Tuning a minibinder against an IrrE N-terminal-like domain

The starting design is an 82-residue minibinder that lays two helices against an IrrE N-terminal-like domain-containing protein from Bacteria candidate phyla. Nothing here was tested at the bench: structures and effects on binding are all computed.

Target: MTSNNRDKAQNILKLAGVTESPVDIVMVAKALNIKVVPYDFPDKRRGMVYLDETIKVIGVNKNNPQNLQRFTIAHELGHYLNGHAHYDSVYTENEKFKFADAHFQQEKEADLFAAELLMPKEFLIKDLDTIGLDIKKLTEKYQVSEQAMHIRLSSLGLIDKYAQRKNTD

Starting binder: PEERVKEIYERLLSALFRLVKYDNDEGIKAIFAMIIALEEGVESGDEEELERVLDELEVLVKALEIKVEEIEEESEEEEEGE

Predicted starting complex, target first:
């Protein structure tokens, strides 16, 4: 499952011409013919998304921190590229509730895809080889939250690997 | 009012598809605002508030549809080498 997402993310980054951090997620969306519209949403939502074969637009809240805007876009690209039926709904919350289990799995998959796009394993390995295990520098370079970077490095097994490298010095 | 909600929502999505095609950010933002207003009306649970919201949205959607037609007509003139 996660290896399929990694392959998709790597192919999309190649298509967009992205070779180093920070990943320009708007350029990635543009390479997919997906329009990103920054907007000051009156209800302060993070975004509004219509992505299928006909409508291809992501509205993103321009007042959110940049790392949240970037993650929101990457998350929505994750839904699109994994074939999730993902639209905001004007119908009652009861329709959303009846698909709760499937929705949770799709949200998890979209989050994992966003991490693959924004913090590619190959980019991290190169930067760890030069910067070392410095979470603050890595988060600054990748323009993500410290929590997201810590989760990513841990899930890839890179924290233990580079901690042992320090111990052998 | 359920049928009115569905009709207005479908008209907003049709206009959204067309405005994205013509790269019209101001129109797209207006649609985002109208969808939020529709959602708030539905989520209020107040039928009188929903009917008021639907009445206001009907006026705005009609104006939007006219604007979309104007954009499409202008683009057709440019495409014909004008």

The binder's first helix puts L13, L16, F17 and V20 against the target's Y50, T54, I55 and V57. Its second helix runs across the target's strands, with F32 touching target V37, Y39, F41, M48 and G59, and I36 reaching the loop from F41 to R45. Binder D23 and D25 both pair with target K35. The changes are always in the binder, and each round builds on the best design so far.

1. The first round is D23→E/I36→D. D23 forms a salt bridge with target K35, and I36 rests on target F41, P42, D43, R45 and M48. The double change severely compromises predicted affinity, and no reliable complex emerges. I suspect the aspartate, which would put a charge on a largely nonpolar patch beside target D43.

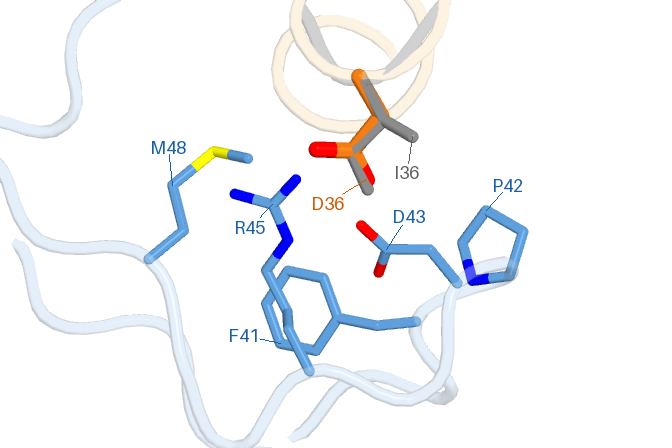
I36→D overlaid on the starting pose near target F41, P42, D43, R45 and M48, with the old side chain gray, the new one orange and the target blue. Throughout, dashed lines are the polar contacts of just the one model drawn; the text goes by what most predictions agree on, which may be fewer bonds.

2. Next is I28→V/I35→L, where I28 touches target K35 and V37, and I35 touches target M48 and Y50. If you make these changes, predicted binding goes far down, with no convincing pose. Both keep the hydrophobic character, so length or branching probably matters at one site or both.

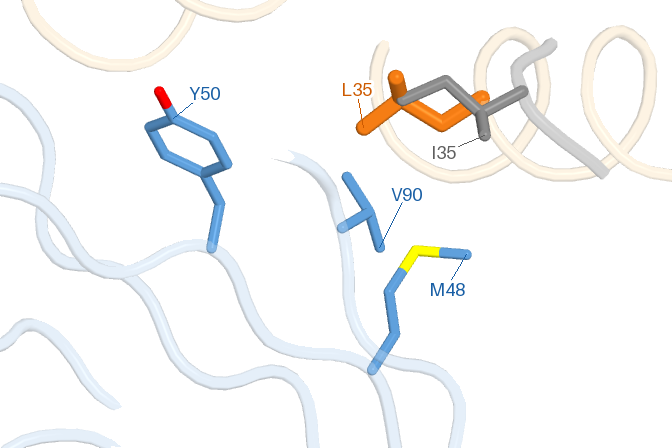
I35→L beside target M48, Y50 and V90.

3. V20→F/I36→L alters the contacts with target V57 and with the target's F41 loop, respectively. Here the pair sharply lowers modelled binding, and the binder cannot be placed with confidence. The ring may be too bulky, or leucine may fit the loop poorly.

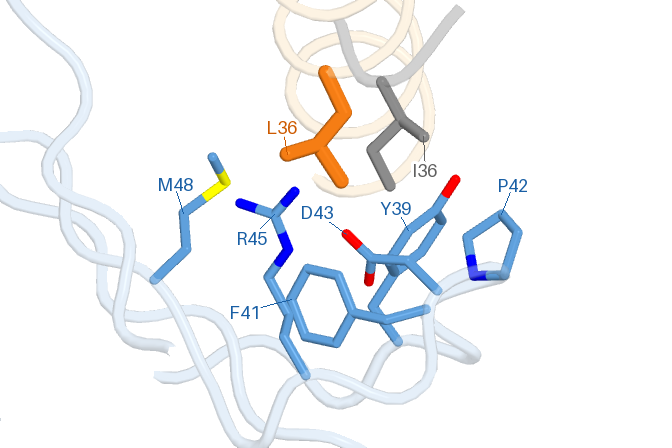
I36→L among target F41, P42, D43, R45 and M48.

4. In L16→D/I28→W, the leucine lies on target Y50, I55 and V57, and the isoleucine on target K35 and V37. With these changes, predicted affinity falls steeply and the pose becomes uncertain. Burying a carboxylate and wedging in an indole could each be enough.

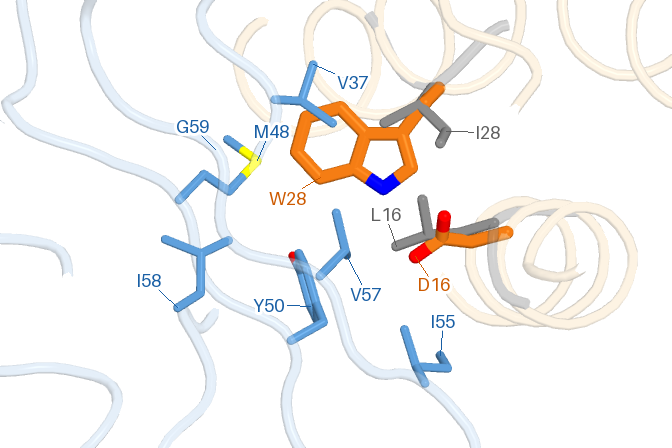
I28→W and L16→D overlaid on the starting pose near target V37, Y50, I55 and V57.

5. L16→E/K29→L pairs the same leucine with a lysine that lies along target V37 and Y39. The model suggests this may render the binder far less potent than the best design so far, and it finds no dependable pose. Glutamate would probably give up water on that hydrophobic patch for little in return, though K29→L may contribute.

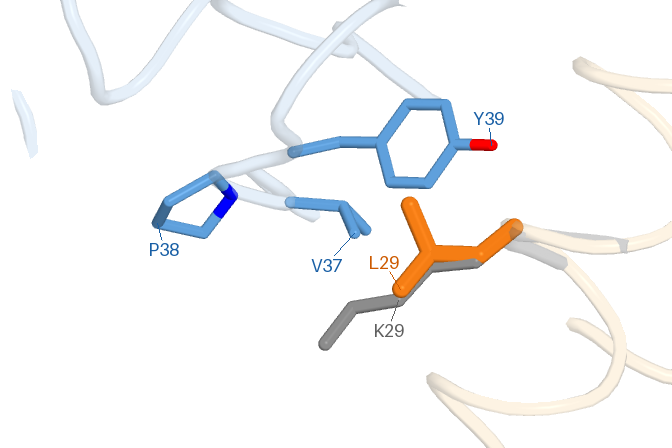
K29→L overlaid on the starting pose beside target V37, P38 and Y39.

6. L16→S/E39→Q adds a glutamate that pairs with target R45, touches target V90 and sits near target D43. When introduced, the changes badly impair predicted binding and leave the placement unsettled. Serine would cover less of the target's Y50 patch, while glutamine cannot keep the salt bridge.

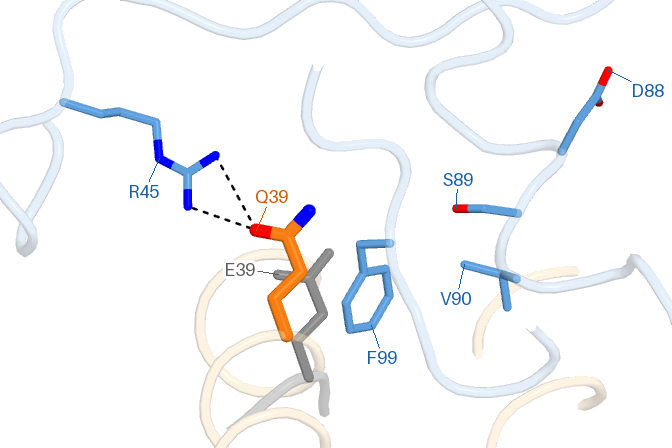
E39→Q near target R45, D88, S89 and V90.

7. L16→M/E43→R changes the leucine on that patch and a glutamate close to the like charge of target E93. The pair spares predicted affinity but offers no clear gain, so it is not kept. M16 touches the same three target residues, as suits a flexible nonpolar chain of similar size. R43 and binder E39 now reach target F99, but binder Y9 loses its hydrogen bond to target Y50 and V20 leaves target V57, so gains and losses may cancel.

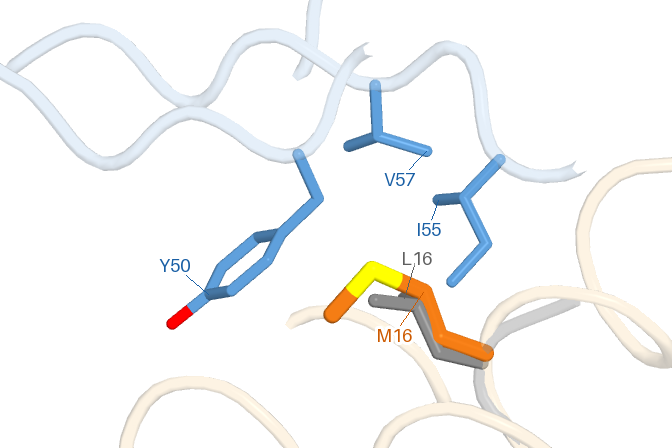
L16→M against target Y50, I55 and V57.

8. I36→V/E43→N revisits the contact with the target's F41 loop and the charge near target E93. If you make these changes, computed binding stays about put, and the starting design remains the best so far. V36 keeps only target P42 and D43, and N43 finds no stable partner. Relief of repulsion might offset the lost packing.

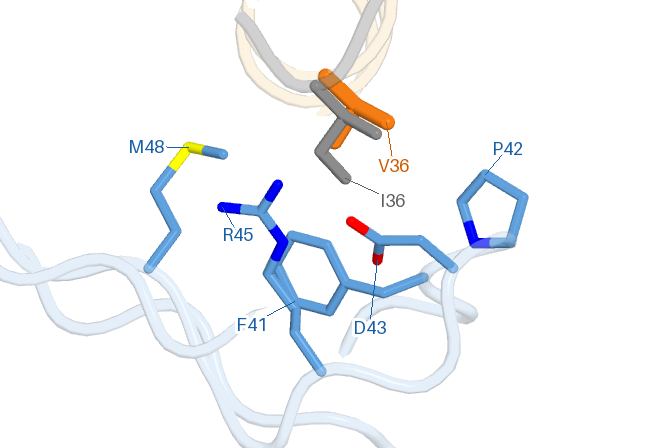
I36→V among target F41, P42, D43, R45 and M48.

9. L16→K/D25→N replaces the leucine on target Y50, I55 and V57 and one of the aspartates paired with target K35. Here the changes greatly lower predicted binding, with no credible complex. A positive charge probably suits the patch no better than a negative one, although a salt bridge is given up too.

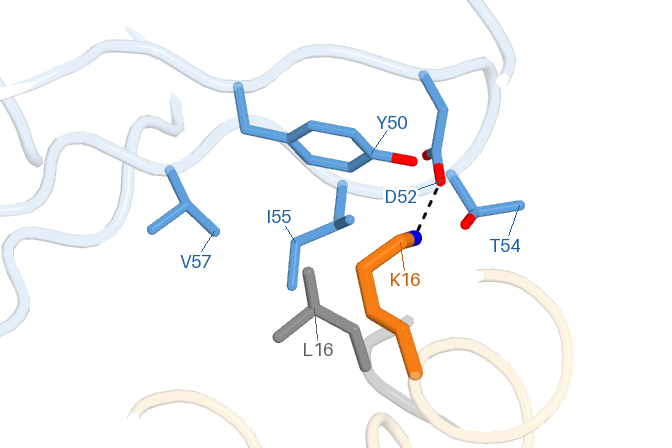
L16→K near target Y50, T54, I55 and V57.

10. L16→A/I36→L involves both the target's Y50 patch and its F41 loop. With this pair, expected affinity falls a long way and no firm pose is found. Alanine could leave a cavity, but I36→L also featured in round 3, so either may be responsible.

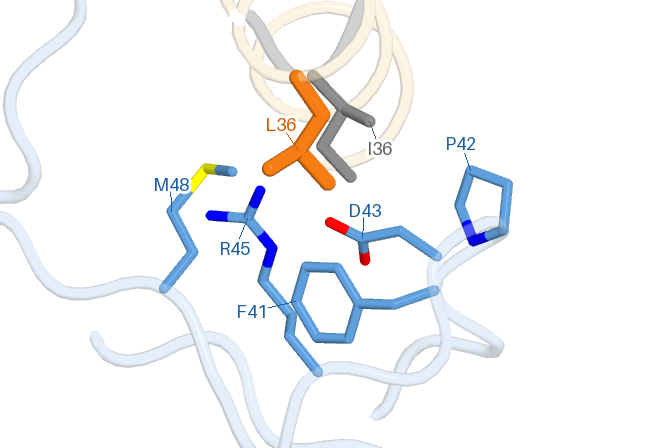
I36→L overlaid on the starting pose near target F41, P42, D43, R45 and M48.

11. Now comes Y9→R/I36→V. Y9 hydrogen-bonds to target Y50 and the backbone of target D88 and touches target V90, while I36 sits on the F41 loop. By prediction, the pair may render the binder much less potent, with its position in doubt. V36 was tolerated in round 8, so the trouble may be the arginine or the combination.

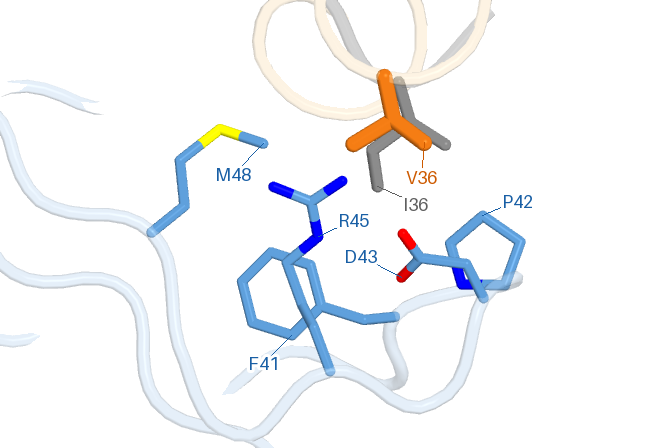
I36→V overlaid on the starting pose near target F41, P42, D43, R45 and M48.

12. L16→M/I35→A changes two residues that touch target Y50, with I35 also on target M48. When introduced, they heavily impair modelled binding, and no trustworthy pose remains. Since M16 was accommodated in round 7, I lean toward lost bulk at position 35 as the cause.

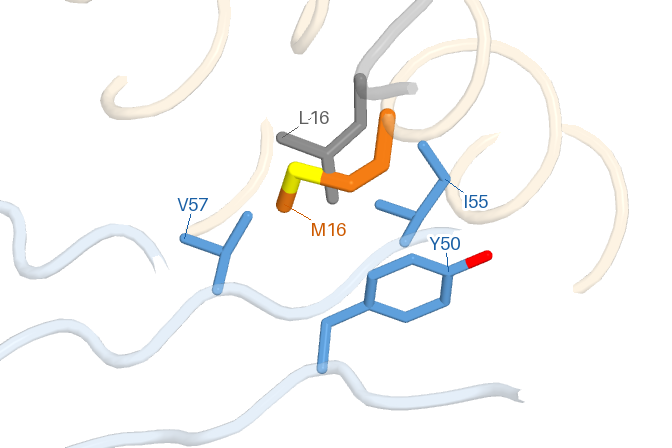
L16→M beside target Y50, I55 and V57.

13. Y9→R/E43→R replaces the tyrosine bonded to target Y50 and D88 and the glutamate near target E93. The pair boosts predicted affinity and becomes the best design so far. R9 forms a salt bridge with target D88, binder E39 settles against target S89, and R43 has no lasting contact. A new ion pair and less repulsion may both help. Round 11 had R9 too, so its value seems to depend on keeping I36, changing E43, or both.

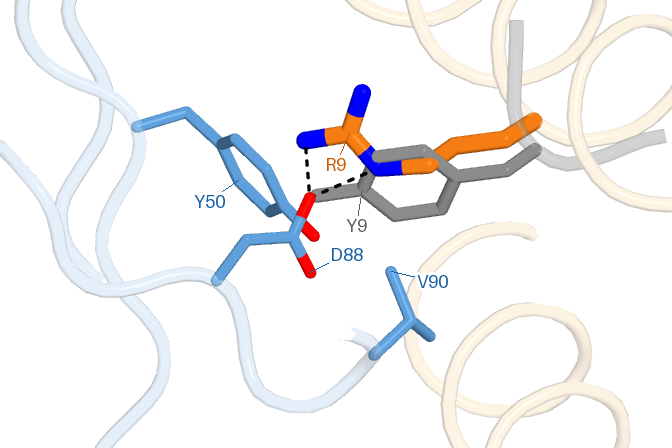
Y9→R near target Y50, D88 and V90.

14. On that background comes K29→E/E39→N. K29 lies on target V37 and Y39, and E39 pairs with target R45 and hydrogen-bonds to target S89. If you make these changes, predicted binding goes down sharply, without a secure pose. Asparagine is too short and neutral to mimic E39, and glutamate offers less hydrocarbon than lysine, so either loss could count.

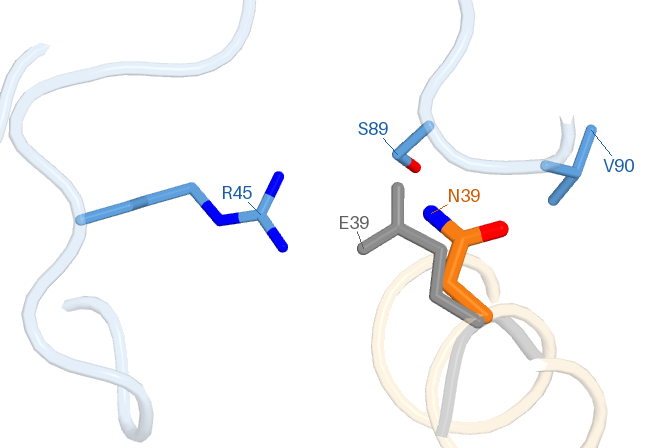
E39→N overlaid on the earlier pose near target R45, S89 and V90.

15. R9→K/F17→A changes the partner of target D88 and a ring resting on target T54 and I55. Here the pair raises predicted binding, and both changes are carried forward. K9 keeps the salt bridge, and A17 touches only target I55. The ring appears dispensable, but the contacts do not explain the gain or say which change earns it.

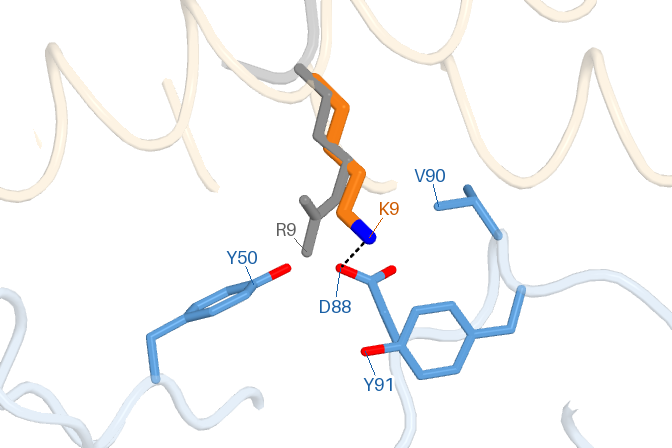
R9→K near target Y50, D88, V90 and Y91.

16. D25→Y/E39→V replaces acids paired with target K35 and R45, respectively. With these changes, computed affinity falls far below that of the best design so far. Y25 lies on target V37 and V39 on target V90, while binder I28 loses target K35 and I36 loses target R45. The new nonpolar contacts apparently cannot replace two salt bridges and their neighboring packing.

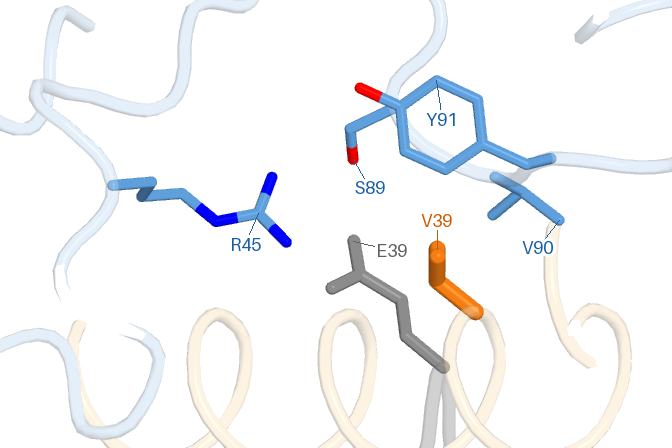
E39→V near target R45, S89, V90 and Y91.

17. In V20→G/K29→V, the valine touches target V57 and the lysine target V37 and Y39. The prediction is that this may render the binder less potent, a plain but smaller loss, and it is not kept. G20 only grazes target K35 and V57, V29 retains just target Y39, and binder I36 slips off target D43. Binder D25 and F32 pick up target V37 and V57, but the shorter side chains probably leave the surface less well covered.

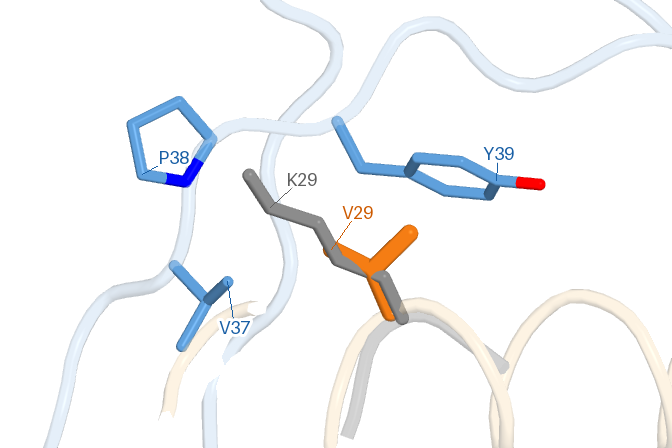
K29→V beside target V37, P38 and Y39.

The best design overall comes from round 15 and differs from the start by Y9→K/F17→A/E43→R. It is predicted to bind far better, with a confidently modelled interface.

Final binder: PEERVKEIKERLLSALARLVKYDNDEGIKAIFAMIIALEEGVRSGDEEELERVLDELEVLVKALEIKVEEIEEESEEEEEGE

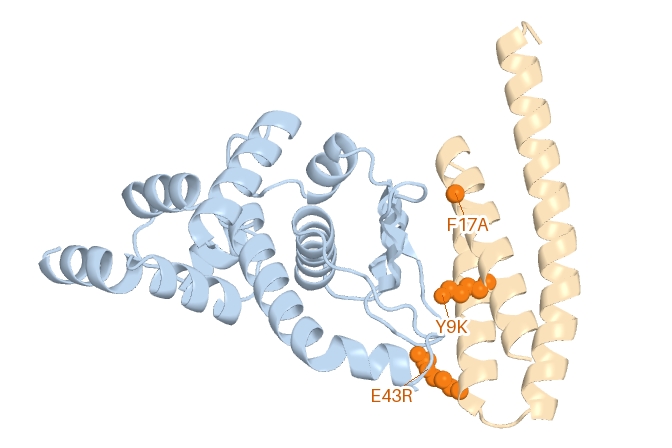
The final complex, with the target pale blue, the binder pale orange and the side chains that differ from the start as orange spheres.

The predictions favor a closely fitted hydrophobic core on this target. In the binder, that means leucine or perhaps methionine at 16 on the target's Y50, I55 and V57, flanked by L13 and V20, and isoleucines at 28, 35 and 36 around F32. F32 and L13 were never varied, so their importance is inferred from contacts alone. Position 17 can be small, and K29 is best left long.

Around that core they favor complementary charges: binder D23 and D25 for target K35, E39 for target R45, and a basic residue at 9 for target D88. Arginine at 43 accompanies the best designs, but it ends up near target R45 and its own benefit is unproven. Avoid charged or small residues at 16, loss of the acids at 25 and 39, and casual swaps among the core isoleucines. Since every change came with a partner, these preferences are inferences from pairs.